# Substitutions in a minibinder against ribonuclease P protein

The target is the protein component of ribonuclease P from Mycoplasma.

Target sequence: MKKIYRLRKNWEFDKVLNNGKGDFLINKQLIVYFRKSKYHRVGLTVPKKFAIATQRNYFKRQLKAILREVNITDLLYDFVLIVRKDFINTSFQHKLNETKKLFEKFRKNEKK

Starting binder sequence: DDDDDDDDDDDAFIIRILRYLLRQARRRLKRARANGDEEEAEEVEEIMKLLEEFLREFFGDDD

Backbone model:
Amino acid sequence: MKKIYRLRKNWEFDKVLNNGKGDFLINKQLIVYFRKSKYHRVGLTVPKKFAIATQRNYFKRQLKAILREVNITDLLYDFVLIVRKDFINTSFQHKLNETKKLFEKFRKNEKK
Amino acid sequence: DDDDDDDDDDDAFIIRILRYLLRQARRRLKRARANGDEEEAEEVEEIMKLLEEFLREFFGDDD
Repeated sequence: MKKIYRLRKNWEFDKVLNNGKGDFLINKQLIVYFRKSKYHRVGLTVPKKFAIATQRNYFKRQLKAILREVNITDLLYDFVLIVRKDFINTSFQHKLNETKKLFEKFRKNEKK
Repeated sequence: DDDDDDDDDDDAFIIRILRYLLRQARRRLKRARANGDEEEAEEVEEIMKLLEEFLREFFGDDD
């Protein structure tokens, strides 16, 4: 369970970065790196410099809920989401709205 | 539950991704300028500003 969710960050992403296949989107709250994959895998990351462990777990749970609302769980991509400070300092509804906008850009780019 | 994912390497991993993303953004900017696409160039410059702001938060490089 946790191996699938965690997405073995260091060595798998070195391979992806060396292959040059990934792309990304960014706003003030999130950096979203993604690449096509045979599986759906999501890595959620809150920088240790931005929050203590209890807060990091809380924000990861919020982000999981947001991703369910955005309805991306069936996409065959590796996603890595990195939380920025503005994510930490804003309301859940604001985070949800901005994340919806970000993934609307993702879907437009995918259809292109 | 699958929530024991706080590895000690997260910050190094984030920096590797950010360096890669900055490199890709610089390549996009170079192409936009070569093509005379000023709207693309401005968009990429804003993206790079956001990435650099995030990187600076990690290092706190000001005196």

Every structure here, and every verdict on whether binding rises, falls or holds steady, comes from computation rather than measurement.

## Round 1. Positions 5, 6, 7 and 21

The binder takes D to M at position 5, D to S at 6, D to A at 7 and L to P at 21. The predicted effect on binding is neutral, and the starting design stays.

In a shifted pose, salt bridges to target K60 and R56 give way to M5 lying against target F13 and L17 and a backbone hydrogen bond from S6 to target N10. A7 remains peripheral, and P21, in the first helix, still meets target F24. Gains and losses may cancel.

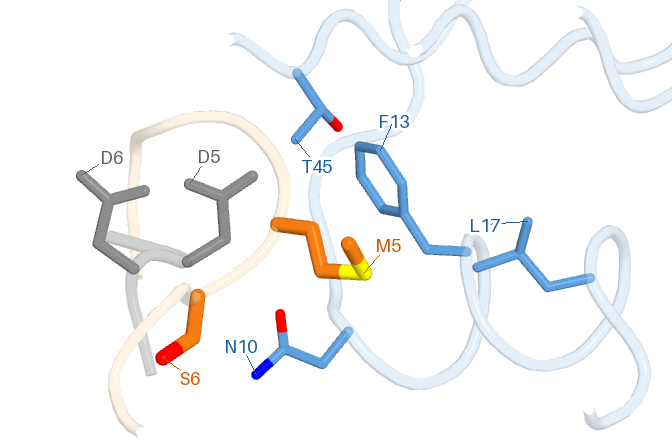
D5M and D6S near target N10, F13, L17 and T45, with the old binder laid onto the new pose, old side chains gray, new ones orange and target residues blue. Here and below, any dashes link polar atoms that lie close in one sampled model; a bond that most other predictions lack is treated as absent in the text.

## Round 2. Positions 51 and 57

With L to N at position 51 and E to Q at 57, both in the second helix, the target is expected to find the binder an unchanged partner. Neither is kept.

Binder L51 rests on target F24 and I26, whereas the polar N51 only grazes target I26 and I31. Q57 preserves the contacts with target F50 and K85. The contacts do not explain why losing the leucine costs so little.

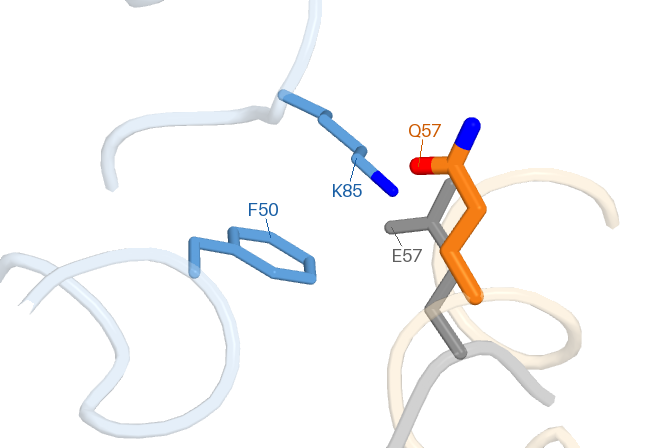
E57Q beside target F50 and K85.

## Round 3. Positions 21 and 51

Modelling L to Y at position 21 with L to I at 51 suggests poorer binding, and both are discarded.

Y21 retains target F24 and adds Y33, but I51 loses target F24 and hardly reaches I26. A bulky ring or a β-branched side chain may fit this hydrophobic patch less well than leucine; their effects cannot be separated.

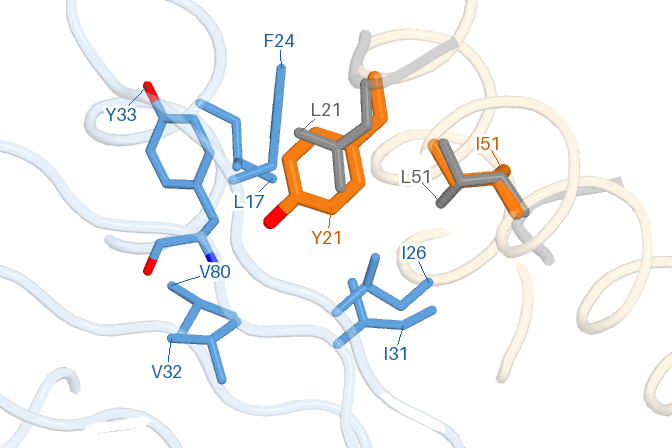
L21Y and L51I with target residues including F24, I26, I31 and Y33.

## Round 4. Positions 2 and 4

With D to S at position 2 and D to N at 4, affinity is estimated to be close to that of the best design so far, which stands.

These substitutions in the binder's N-terminal loop remove salt bridges to target K64 and R6, leaving only a glancing contact between N4 and target R8. Exposed ion pairs on a flexible tail probably contribute little.

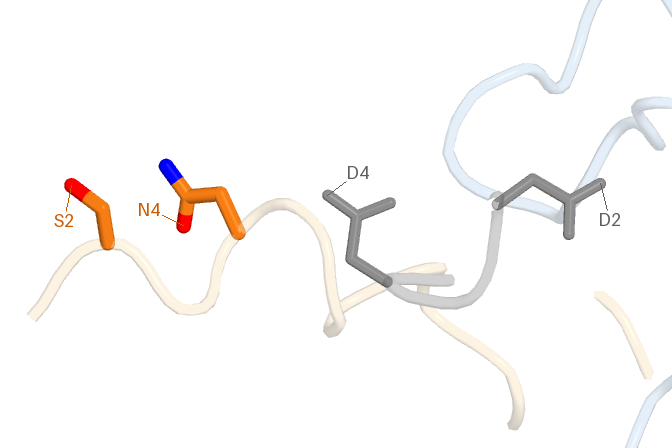
D4N and D2S, with the old binder laid onto the new pose and no target residue close enough to draw.

## Round 5. Positions 2, 6, 21 and 57

Together, D to T at position 2, D to E at 6, L to F at 21 and E to R at 57 render the binder far less sticky in the prediction. All are dropped.

The complex cannot be modelled reliably, so the new contacts are unknown. R57 would bring positive charge toward target K85, and F21 might crowd target F24, but both ideas are conjecture.

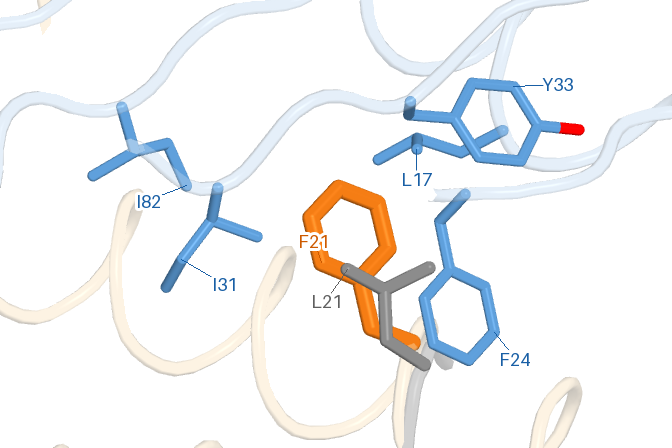
L21F with target L17, F24, I31, Y33 and I82.

## Round 6. Positions 5, 16, 51 and 58

The substitutions are D to E at position 5, R to Y at 16, L to W at 51 and F to W at 58. Their computed effect on binding is negligible, and none is retained.

E5 loses the salt bridge to target K60. Y16 trades the one to target D14 for hydrogen bonds to D14 and N18 and contact with L17. W51 adds target I31, and W58 leans on target K49, while binder F54 loses target P47. Larger rings appear tolerated here without net benefit.

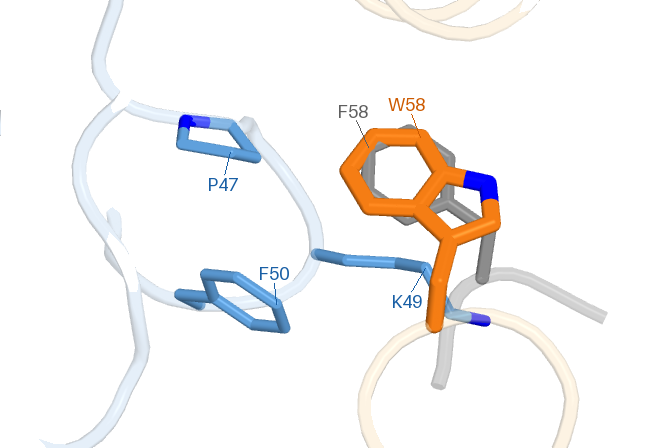
F58W beside target P47, K49 and F50.

## Round 7. Positions 18 and 21

If the binder receives L to F at position 18 and L to H at 21, the target is predicted to find it a looser partner. Both are set aside.

F18 reaches target I31 and I82, which the leucine scarcely did, while H21 leaves target F24 for Y33. The pose moves, separating binder I17, Y20 and I47 from target I82, L17 and I26, respectively. The new contacts seem to displace established ones.

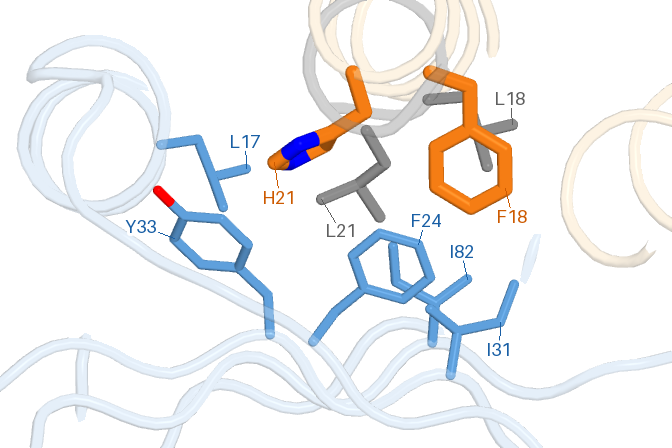
L21H and L18F with target L17, F24, I31, Y33 and I82.

## Round 8. Positions 24 and 62

Calculations on Q to I at position 24 and D to P at 62 suggest better binding. Both are carried forward in the new best design so far.

Binder Q24, in the first helix, has no lasting target contact, whereas I24 settles against target F24. Position 62, in the C-terminal loop, stays unengaged. Added hydrophobic cover on the target's aromatic ring is the likelier cause, although it is not tested alone.

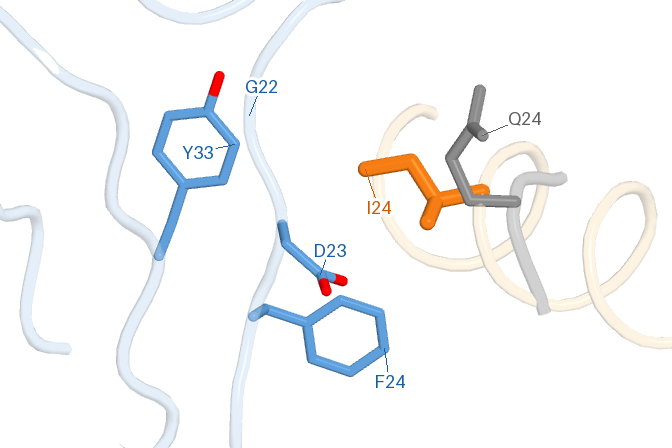
Q24I with target G22, D23, F24 and Y33.

## Round 9. Positions 21 and 47

The variant with L to M at position 21 and I to F at 47 has a lower estimated affinity than the best design so far and is not kept.

M21 adds target I31 to F24 and Y33, and F47 retains target F24 and I26. However, binder Y20 loses target Y33, L51 loses target F24, and E43 loses its salt bridge to target K105. The replacements may disturb their neighbours' fit.

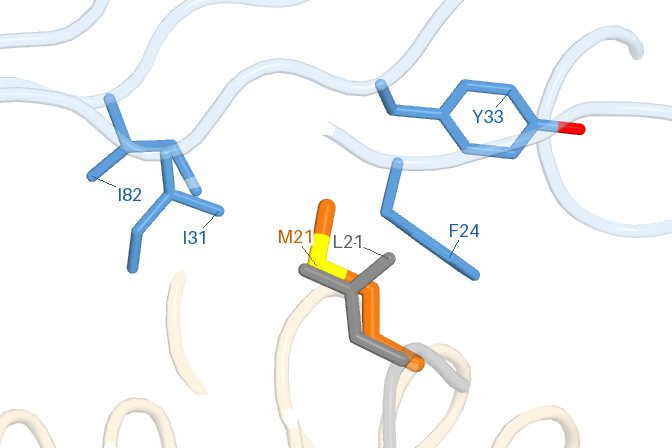
L21M among target F24, I31, Y33 and I82.

## Round 10. Positions 16 and 57

R to M at position 16 and E to D at 57 leave the modelled binder no more or less sticky, and neither is adopted.

M16 replaces the salt bridge to target D14 with van der Waals contacts to D14 and L17. The shorter D57 keeps target F50 and K85 but loses the salt bridge that E57 now makes to target R84. A new backbone hydrogen bond from binder L50 to that arginine may compensate.

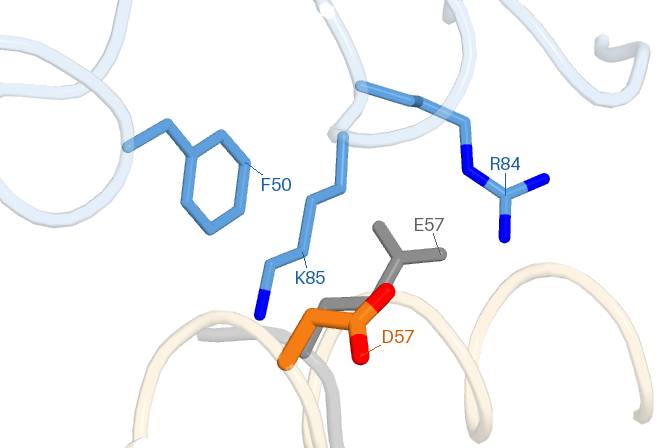
E57D with target F50, R84 and K85.

## Round 11. Positions 7 and 57

D to E at position 7, paired with E to D at 57, has no appreciable predicted effect on binding. The best design so far is unchanged.

Binder D7 is unengaged, and E7 merely brushes target R8. D57 repeats the exchange of the previous round, reinforcing the inference that its salt bridge to target R84 is replaceable.

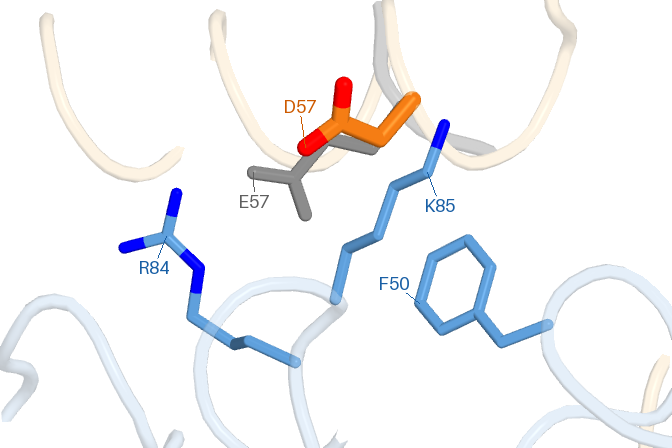
E57D near target F50, R84 and K85.

## Round 12. Positions 14, 51, 54 and 58

Given I to V at position 14, L to Y at 51, F to Y at 54 and F to Y at 58, the binder is expected to be a much looser partner. None is carried forward.

V14 and Y54 both lose target P47, although Y54 hydrogen-bonds to the backbone of target V83. Y51 exchanges target F24 for I31, and Y58 adds target F50. Reduced cover of the proline and the cost of burying hydroxyl groups could both contribute.

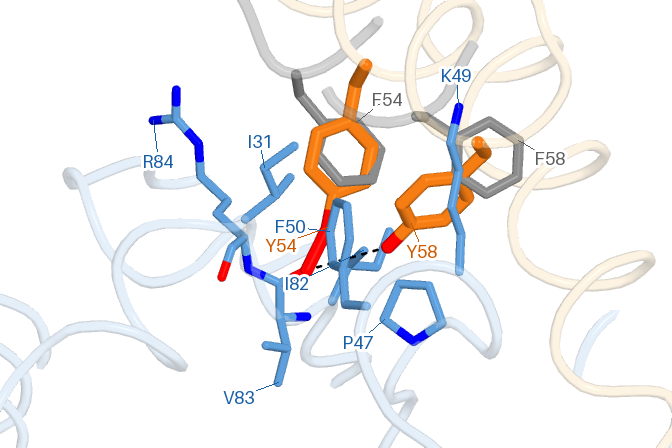
F54Y and F58Y with target residues including P47, F50, I82 and V83.

## Round 13. Positions 6, 9, 10 and 28

Modelling D to T at position 6, D to E at 9, D to Q at 10 and R to K at 28 points to better binding. All four join the best design so far.

Binder D10 only skims target K48. The longer, neutral Q10 lies along target T45, P47 and K48 and hydrogen-bonds to the backbone of V46 and K48, a role that suits an amide able to both donate and accept. K28 forms a salt bridge to target D23, which R28 hardly contacted. T6 and E9 add little contact, so Q10 and K28 are plausible contributors, though neither is isolated.

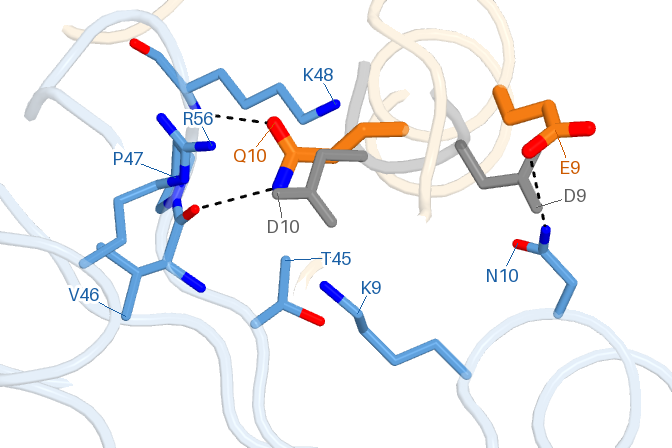
D10Q and D9E with target residues including T45, V46, P47 and K48.

## Round 14. Positions 1, 6, 14 and 57

With D to I at position 1, T to W at 6, I to M at 14 and E to Q at 57, estimated affinity falls far below that of the best design so far. All are discarded.

I1 is unengaged, W6 meets target R8, and M14 adds target I82. The pose shifts: Q57 loses target R84 and K85, and binder Q10 loses target P47 and its hydrogen bond to V46. Since Q57 is tolerated in round 2, the wider rearrangement seems the likelier explanation.

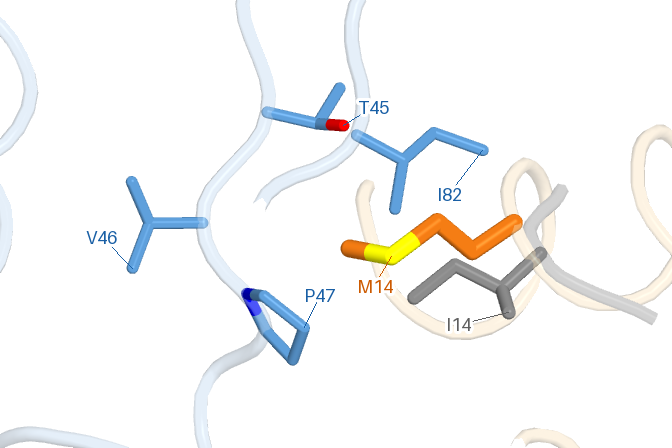
I14M with target T45, V46, P47 and I82.

## Round 15. Positions 9 and 25

E to L at position 9 and A to L at 25 make the binder less sticky in the model, and neither is retained.

Unlike the free E9, L9 engages target F13 and T45, while L25 meets target F24 as the alanine did. In the altered pose, binder Q10 loses target T45 and, again, its hydrogen bond to V46. The leucine at 9 may compete with the glutamine for this surface.

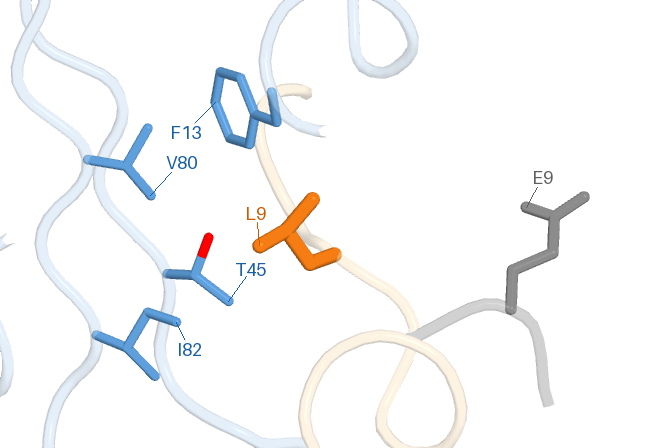
E9L near target F13, T45, V80 and I82, with the old binder laid onto the new pose.

## Round 16. Positions 2 and 5

D to H at position 2 and D to M at 5 have a favorable predicted effect on binding. Both enter the best design so far.

Position 2 remains unengaged. M5 gives up a backbone hydrogen bond to target K48 and lies against target K9, N10 and F13, a surface suited to a flexible nonpolar chain. Binder D7 and D8 gain salt bridges to target R56 and K48, respectively, while Q10 releases target P47 and K48. M5 brings no net gain in round 1, so any benefit probably depends on the surrounding sequence.

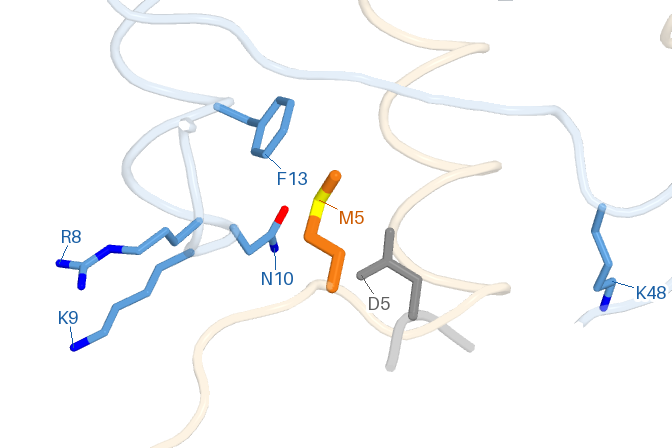
D5M with target R8, K9, N10, F13 and K48.

## Round 17. Positions 2 and 61

With H to D at position 2 and D to A at 61, the target is predicted to find the binder an unchanged partner. Neither is kept.

The restored D2 grazes target R8, and position 61 stays at the margin of target K49. That the histidine appears dispensable points to M5 as the source of the preceding gain.

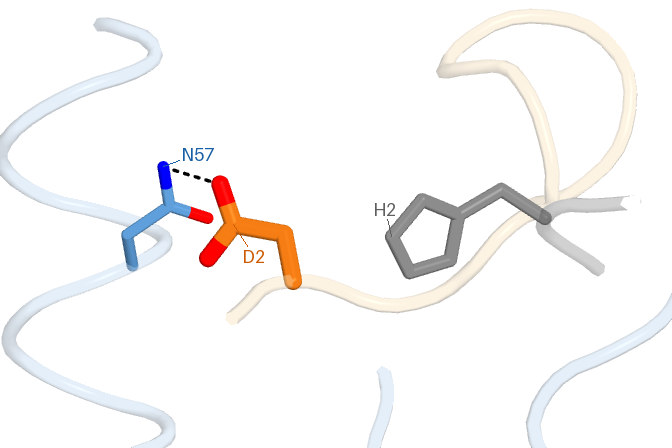
H2D near target N57, with the old binder laid onto the new pose.

## The final design and what the target favors

The best design overall is that of round 16, which includes the substitutions from rounds 8 and 13. It is predicted to bind far better than the starting design, with a confidently modelled interface.

Final sequence: DHDDMTDDEQDAFIIRILRYLLRIARRKLKRARANGDEEEAEEVEEIMKLLEEFLREFFGDPD

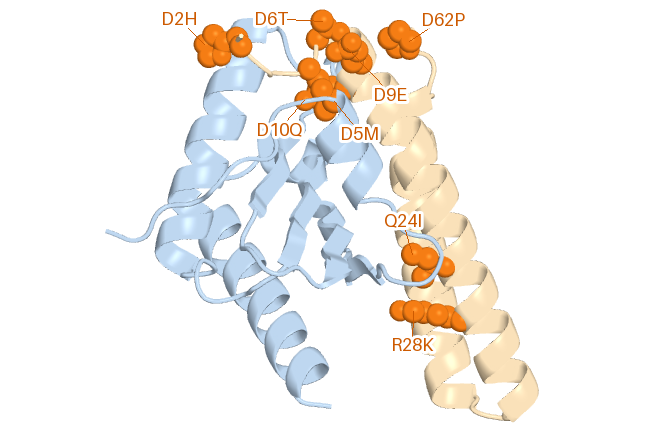
The final complex, with the target pale blue, the binder pale orange and side chains that differ from the start as orange spheres.

The predictions favor a hydrophobic face across both binder helices. Binder L21, I24, I47, L50 and L51 cover target F24 and I26; I14, F54 and F58 surround target P47; and F13, I17 and Y20 meet target L17 and its neighbours. Aliphatic side chains suit positions 21 and 24, while 51 is more permissive.

Around this face, the models favor methionine at binder position 5 against target F13, glutamine at 10 beside the backbone of target V46, and lysine at 28 opposite target D23. Acidic residues at 7, 8, 53 and 57 complement target R56, K48 and R84, although individual salt bridges often appear expendable.

The predictions discourage replacing binder L21, since every such variant fares worse except the one containing proline, though none tests the position alone. They also argue against combining tyrosines on the second helix with a smaller residue at 14, and against bulky additions that shift the pose and pull Q10 from target V46. In these models, a new contact tends to help when the central interface stays in place.